The target is an acyl carrier protein from Streptomycetaceae, or possibly one domain of it.

Target sequence: MTNDIATVTAPEKRAACLAAVREALAQVLNQDTAEVGEEARIFDDLGLDSSSALEMLIVIEDELDLQFDVESLDMGDFATVGTLVDFVVNEAGS

Starting nanobody, numbered sequentially along the chain: QVQLVESGGGLVQAGGSLRLSCAASGITVSEYLMAWYRQDPGKQRALVARILESGYTRYDDSVKGRFTISRDNAKNTVHLQMNSLKPEDTAVYYCNAYNLGEMENYWGQGTQVTVSS

Co-folded model of the target and the binder:
Amino acid sequence: MTNDIATVTAPEKRAACLAAVREALAQVLNQDTAEVGEEARIFDDLGLDSSSALEMLIVIEDELDLQFDVESLDMGDFATVGTLVDFVVNEAGS
Amino acid sequence: QVQLVESGGGLVQAGGSLRLSCAASGITVSEYLMAWYRQDPGKQRALVARILESGYTRYDDSVKGRFTISRDNAKNTVHLQMNSLKPEDTAVYYCNAYNLGEMENYWGQGTQVTVSS
Repeated sequence: MTNDIATVTAPEKRAACLAAVREALAQVLNQDTAEVGEEARIFDDLGLDSSSALEMLIVIEDELDLQFDVESLDMGDFATVGTLVDFVVNEAGS
Repeated sequence: QVQLVESGGGLVQAGGSLRLSCAASGITVSEYLMAWYRQDPGKQRALVARILESGYTRYDDSVKGRFTISRDNAKNTVHLQMNSLKPEDTAVYYCNAYNLGEMENYWGQGTQVTVSS
């Protein structure tokens, strides 16, 4: 059994994805994000722009060894930390 | 009009090197997520490498340590240095430019890379 994100239970998978999102946020913002809640709005509350939001997603790809279909993204996929986590979980769920 | 034109492909023996170039017109490469993809016959395109506006890079695991993506903003070009080539690297290589905020996605016509054993 591999240790990749696709082989853990659903709650463990979501927790791992949330941790990856927070770590990617920390890299992009250059600050501690352990206290960032899922309701935080990525653009309005956290101050990312479309370029840094895309960078965050690519960092998450690297952390989780996933490959997202960036061609199908839109700004709504980055509404909140929680919606991004849900997107990441869905991409990992194959 | 936006154009991405790949060059530098060809036939090379296993263990050899190639350097691919993507010349862009109609866009400024430093404002885009630039990427190289490759496609085997009958398969979907697969990501090889990306370079973001910030300079952050990501590689597919199969090419890490062998391929390097880079960007030359003065020449408005993106490159893929391909070292230690293997027969499984044989594919058509495509340049891609993506911008999320503008909802723009551009592709080149591709360049063939063939690695013989």

Every structure and outcome here is computed, with each effect judged by how a prediction model scores the interface, and none has been confirmed by experiment.

The first mutant combines L33Q in CDR1 with N105K in CDR3, and it is far inferior to the starting design by the score. The binder's Leu33 originally packs against the target's Leu54, and its Asn105 against the target's Glu71. The mutant cannot be placed reliably on the target, so its contacts are unknown. Lysine might seem a good partner for a glutamate, but glutamine is a polar replacement at a hydrophobic contact, and the two effects cannot be separated.

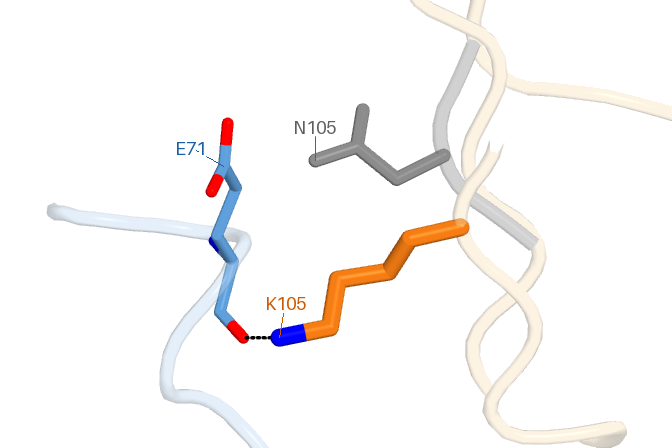
The N105K substitution near the target's Glu71, with the old side chain in gray, the new one in orange and target residues in blue. In every panel, a dashed line is a polar contact in that particular model; some don't hold up in repeat predictions, and the text doesn't count them.

With L100M alone, the modelled interaction gets weaker. Leu100 in CDR3 rests against the target's Ser50, Leu73, Asp74, Met75 and Phe78, whereas methionine keeps only Met75 and adds Leu54. Both side chains are hydrophobic, so the difference probably lies in shape, with branched leucine filling this patch better than unbranched methionine.

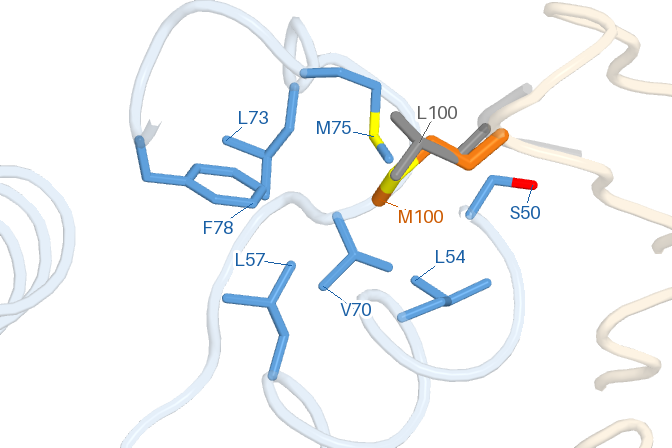
L100M among the target's Ser50, Leu54, Leu73, Met75 and Phe78.

Pairing L52H with L100T gives a mutant that is far inferior by the score and has no dependable binding position. In the starting design, Leu52 in CDR2 lies against the target's Glu55 and Ile58. Threonine at binder position 100 is smaller and more polar than leucine and may leave the patch around the target's Met75 unfilled, although this mutant alone cannot assign the loss.

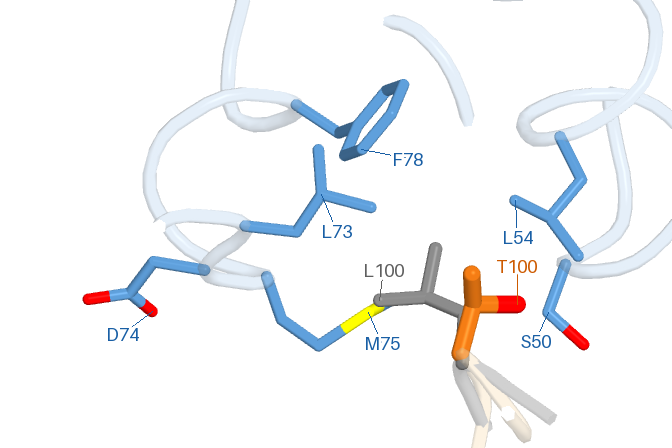
L100T with the target's Leu73, Asp74, Met75 and Phe78.

When R50S and L52I are made together, the modelled interaction gets much weaker. The binder's Arg50, in CDR2, packs on the target's Ile58, forms a salt bridge with Glu61 and hydrogen bonds to the backbone of Phe68. Serine has neither the reach nor the charge for this role, while isoleucine moves the branch at binder position 52 closer to the backbone. No credible complex emerges to show which matters more.

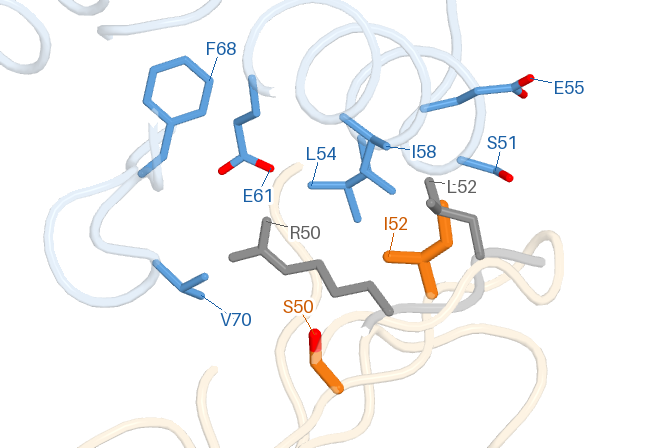
R50S and L52I near the target's Glu55, Ile58, Glu61 and Phe68.

The CDR2 substitutions S54F and R58S also leave the design far inferior by the score, with its placement uncertain. The binder's Ser54 had hydrogen bonded to the target's Glu55, which phenylalanine cannot do. Its Arg58 had packed along the target's Ile58, Glu61 and Asp62, paired with the charge of Glu61, and hydrogen bonded to the backbones of Glu61 and Leu66. Serine is probably too short to replace that network.

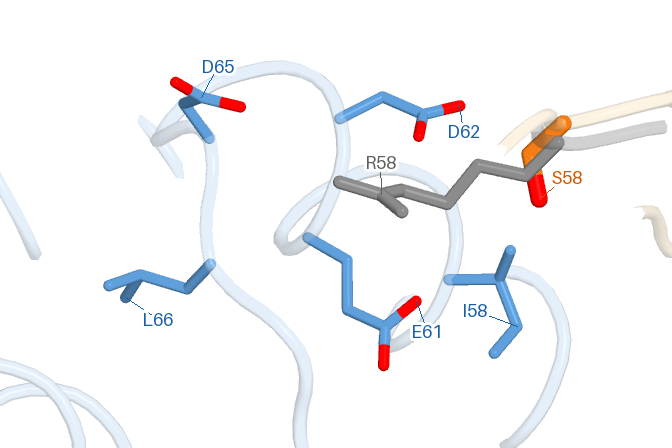
R58S with the target's Ile58, Glu61, Asp62 and Leu66.

With Y56R in CDR2 and Y98F in CDR3, the modelled interaction gets stronger. The binder's Tyr56 packed on the target's Ile58 and Val59, while Arg56 packs on Glu55 and Val59 and makes a salt bridge with Glu55. Phe98, lacking a hydroxyl, gives up a hydrogen bond to the target's Val70 backbone, but it keeps the packing on Leu54 and Val70 and adds Glu71. The binder's Arg58 loses its packing on Asp62. A new positive charge on this acidic surface is a plausible source of the gain, though neither substitution is tested alone. Both are carried forward in the best design so far.

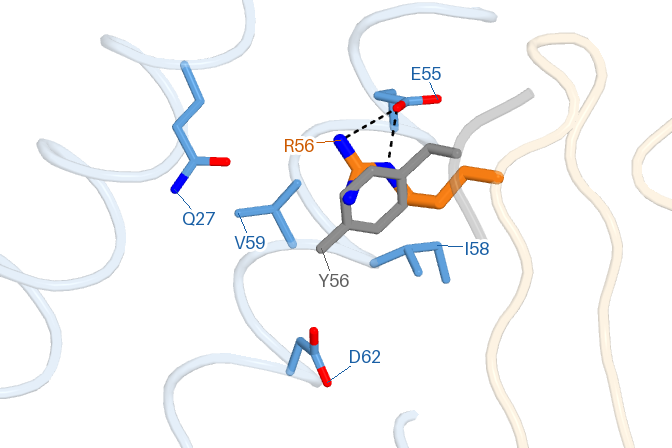
Y56R beside the target's Glu55, Ile58 and Val59.

A mutant carrying S54Y and F98Y is far inferior by the score to the best design so far. The binder's Tyr54 only grazes the target's Glu55, where serine made a hydrogen bond. Tyr98 regains the bond to the target's Val70 backbone but now packs only on Leu54. Since the starting design accommodates Tyr98, the bulky ring at binder position 54 is the likelier cause.

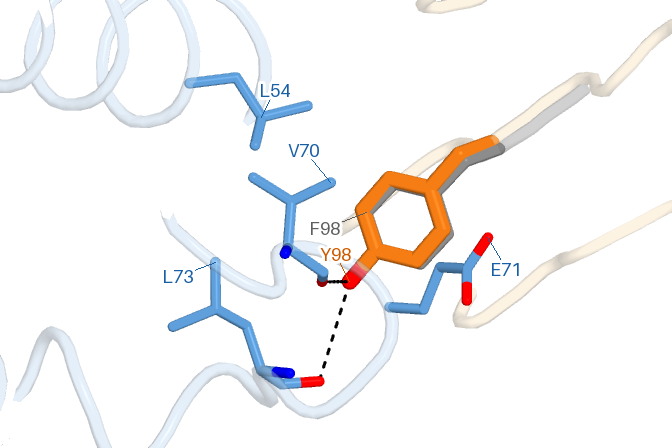
F98Y with the target's Leu54, Val70, Glu71 and Leu73.

L52Y together with R56K makes the modelled interaction much weaker. The binder's Tyr52 packs on the target's Leu54 and Ile58 in place of Glu55 and Ile58. Lys56 keeps the salt bridge to Glu55 but loses arginine's packing on Glu55 and Val59. In addition, the binder's Arg50 and Arg58 both come off the target's Ile58, and Arg58 loses its bond to the Glu61 backbone. The large ring may be prying CDR2 away from the helix.

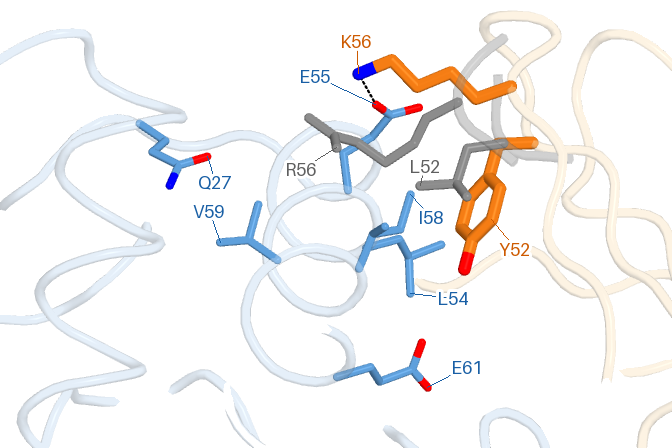
L52Y and R56K near the target's Leu54, Glu55, Ile58 and Val59.

The combination of R56N and F98Y is inferior by the score. The binder's Asn56 offers the target's Glu55 a neutral hydrogen bond instead of a salt bridge and no longer packs on Val59. Tyr98 retains the phenylalanine's packing and adds a bond to the target's Leu73 backbone. Because the lost contacts belong to position 56, the result suggests that arginine's charge and length are useful there.

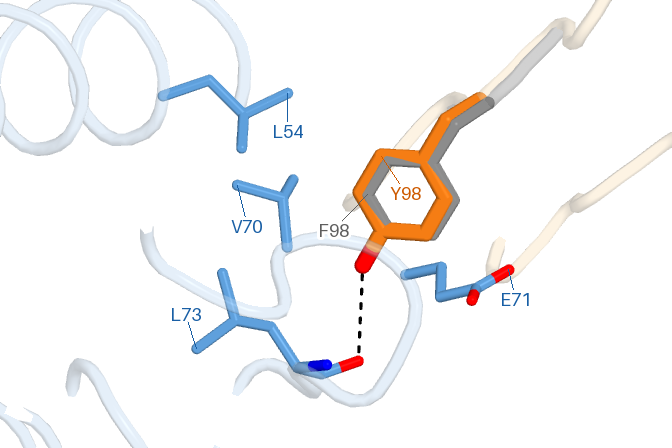
F98Y beside the target's Leu54, Val70, Glu71 and Leu73.

Introducing R50W and G101P makes the modelled interaction much weaker, and the binder finds no reliable position. Tryptophan cannot reproduce the salt bridge from Arg50 to the target's Glu61, and it brings a rigid ring to where arginine lay against Ile58 and Val70. The binder's Gly101 only brushes the target's Ser50 and Met75, but proline would restrict the CDR3 backbone next to Leu100. Either change could be responsible.

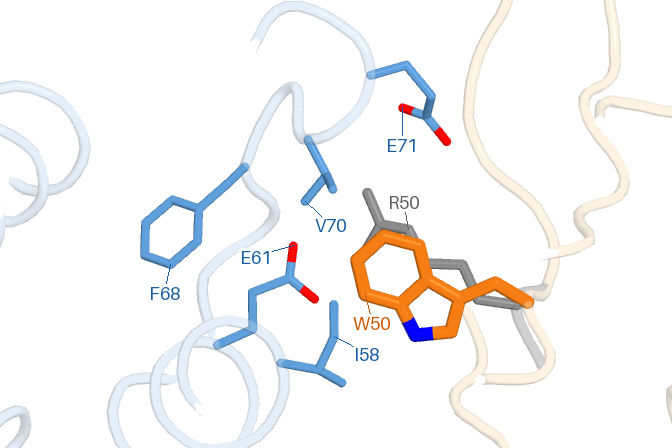
R50W laid onto the earlier design's pose, with the target's Ile58, Glu61, Phe68 and Val70.

The mutant with L52Y and F98K is far inferior by the score and yields no trustworthy complex. Tyrosine again adds bulk where the binder's Leu52 meets the target's Glu55 and Ile58. Lysine at binder position 98 might reach the target's Glu71, but it replaces a ring that covers Leu54 and Val70, where a charge is probably costly.

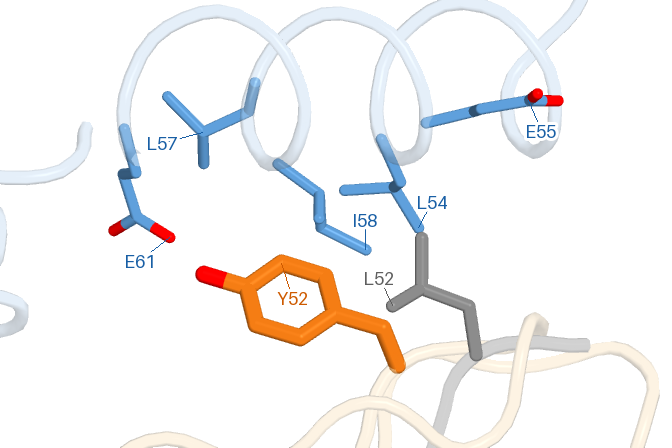
L52Y among the target's Leu54, Glu55, Ile58 and Glu61.

With L52V and F98N, the modelled interaction is again much weaker and the placement unresolved. Valine shortens the binder side chain facing the target's Glu55 and Ile58. Asparagine puts a small polar group where Phe98 covered the target's Leu54 and Val70. Both reduce the hydrophobic surface available for packing, in proportions this mutant cannot reveal.

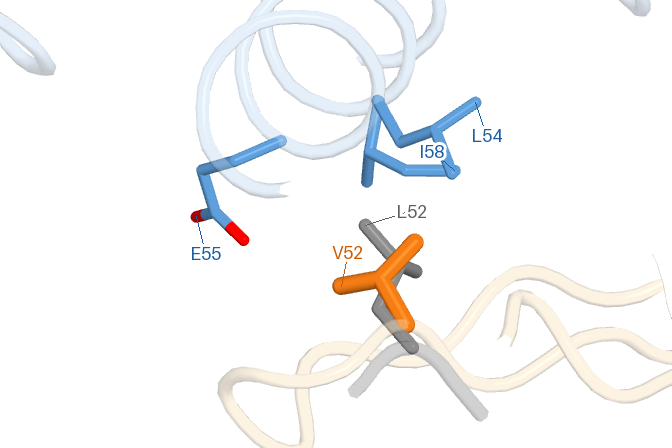
L52V with the target's Leu54, Glu55 and Ile58.

L33W combined with L100R is far inferior by the score. The binder's Leu33 had lightly touched the target's Leu54 and Val70, and Leu100 had filled the patch around Met75 and Phe78. The mutant docks differently, with Trp33 on the target's Val59, Asp62 and Glu63, and Arg100 on Glu23 and Glu63. These new contacts probably reflect a binder displaced from a site that no longer fits it.

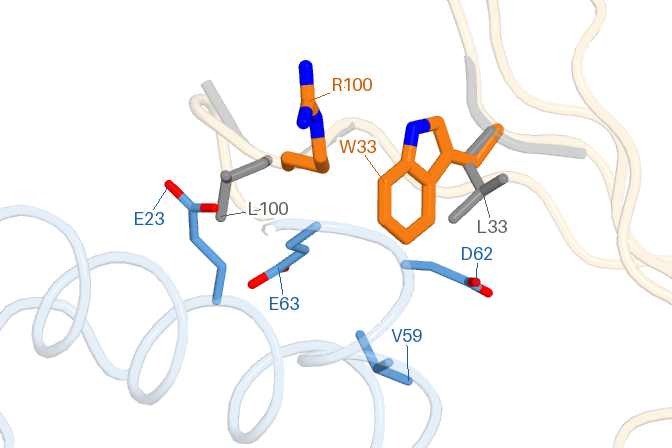
L33W and L100R with the target's Glu23, Val59, Asp62 and Glu63, the old binder being laid onto the new pose.

Making L52V with E53Q leaves the modelled interaction essentially unchanged. The binder's Val52 packs on the target's Glu55 and Ile58 as leucine did. Gln53 rests on the target's Ser51, which glutamate hardly reached, and the binder's Arg56 gains contact with Ile58. Valine is thus tolerated in this setting, which points to F98N as the larger problem in the preceding Val52 mutant. Neither substitution is kept.

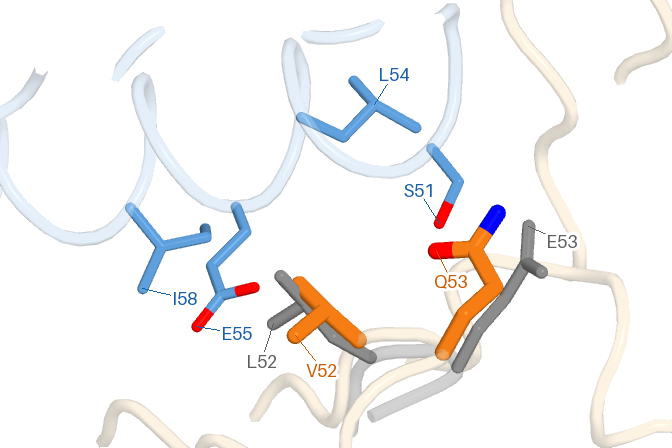
L52V and E53Q beside the target's Ser51, Leu54, Glu55 and Ile58.

By the score, a mutant with L52R and F98H is far inferior, and its contacts cannot be read with confidence. Arginine could in principle pair with the target's Glu55, but it may be too long for the space Leu52 occupies against Ile58. Histidine preserves a ring at binder position 98, though a smaller and more polar one, presumably less suited to the target's Leu54 and Val70.

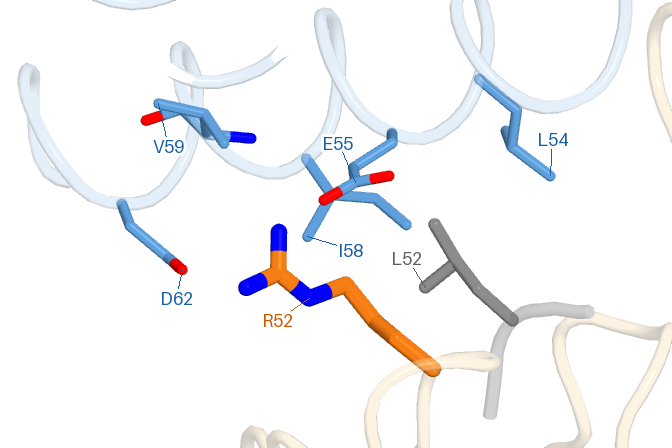
L52R with the target's Leu54, Glu55, Ile58, Val59 and Asp62.

L52H on its own is superior by the score. The binder's His52 keeps leucine's packing on the target's Glu55 and Ile58 and extends it to Leu54. It also hydrogen bonds to the Ser51 side chain and to the backbones of Ser51 and Glu55, while the binder's Arg58 regains its packing on Asp62. A compact ring with polar nitrogens appears to suit this partly polar, partly hydrophobic stretch of helix. The earlier loss with L52H and L100T therefore probably came from the threonine, although the background differed. His52 joins Arg56 and Phe98 in the best design so far.

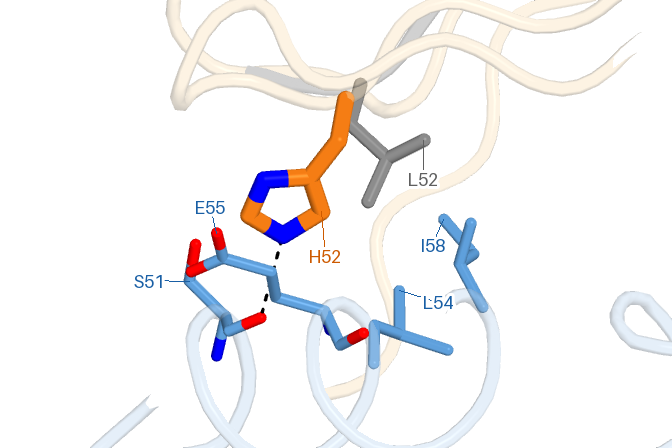
L52H against the target's Ser51, Leu54, Glu55 and Ile58.

With R58E and N96D, the modelled interaction gets much weaker and no convincing complex forms. The binder's Arg58 now has salt bridges to the target's Glu61 and Asp62, so glutamate would turn attraction into repulsion. Asn96 in CDR3 makes only marginal contact with the target's Glu71, and aspartate would set like charges together there too. Both changes plausibly contribute.

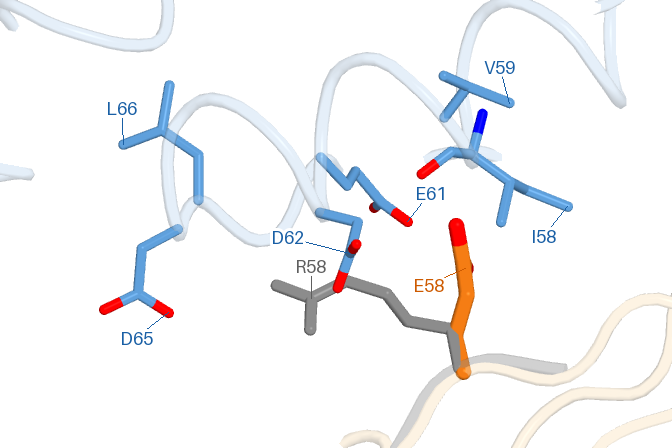
R58E laid onto the earlier design's pose, with the target's Ile58, Glu61, Asp62, Asp65 and Leu66.

The single substitution S54D is far inferior by the score. The binder's Ser54 hydrogen bonds to the target's Glu55, whereas the mutant cannot be positioned with any certainty. Aspartate probably removes the hydrogen bond donor and repels the glutamate. Together with the phenylalanine and tyrosine mutants, this suggests that the position calls for a small, neutral donor.

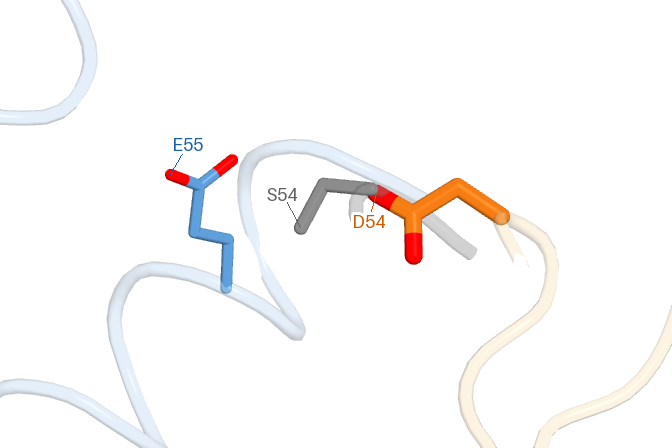
S54D next to the target's Glu55.

When R50K is combined with E102L, the modelled interaction gets stronger. The binder's Lys50 keeps the packing on the target's Ile58 and the salt bridge with Glu61, but gives up Val70 and the bond to the Phe68 backbone. Neither glutamate nor leucine at CDR3 position 102 contacts the target consistently. Elsewhere, the binder's Arg58 gains a salt bridge with the target's Asp65, and its Asn105 a hydrogen bond with Glu71, while its Tyr37 and Phe98 lose contact with Glu71. This mix of gains and losses does not clearly explain the result. Removing a negative charge may help against an acidic target, but neither substitution is isolated. Both are carried forward.

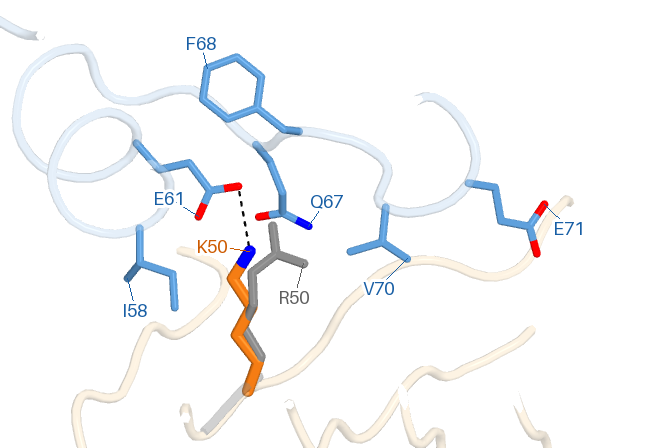
R50K with the target's Ile58, Glu61, Phe68, Val70 and Glu71.

The best design overall carries R50K, L52H, Y56R, Y98F and E102L. It is far superior to the starting design by the score, and its interface is predicted with confidence.

Final sequence: QVQLVESGGGLVQAGGSLRLSCAASGITVSEYLMAWYRQDPGKQRALVAKIHESGRTRYDDSVKGRFTISRDNAKNTVHLQMNSLKPEDTAVYYCNAFNLGLMENYWGQGTQVTVSS

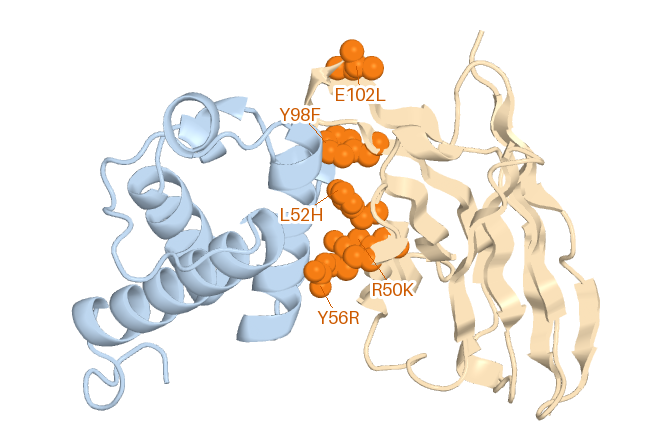
The final complex, with the target in pale blue, the binder in pale orange and side chains that differ from the start as orange spheres.

Against this target, the predictions favor a CDR2 that meets an acidic helix with positive charges and hydrogen bond donors. The binder's Lys50 pairs with the target's Glu61, Arg56 with Glu55, and Arg58 with Glu61, Asp62 and Asp65, and the long stems of all three pack on Ile58. Position 52 does best with histidine, which both packs and hydrogen bonds around the target's Ser51, Leu54 and Glu55. Position 54 favors a small neutral donor, serine, facing Glu55.

Beside these polar contacts, the predictions favor well-fitted hydrophobic side chains: the binder's Leu33 on the target's Leu54, an aromatic ring at position 98 over Leu54 and Val70, and leucine at position 100 in the patch formed by Leu73, Met75 and Phe78. They argue against acidic residues facing the target's carboxylates, loss of the positive charges in CDR2, large side chains at binder positions 52 and 54, and small polar or charged replacements at 33, 98 and 100. Most of these cautions come from paired substitutions, so the firmest single-residue evidence is for His52, Ser54 and Leu100.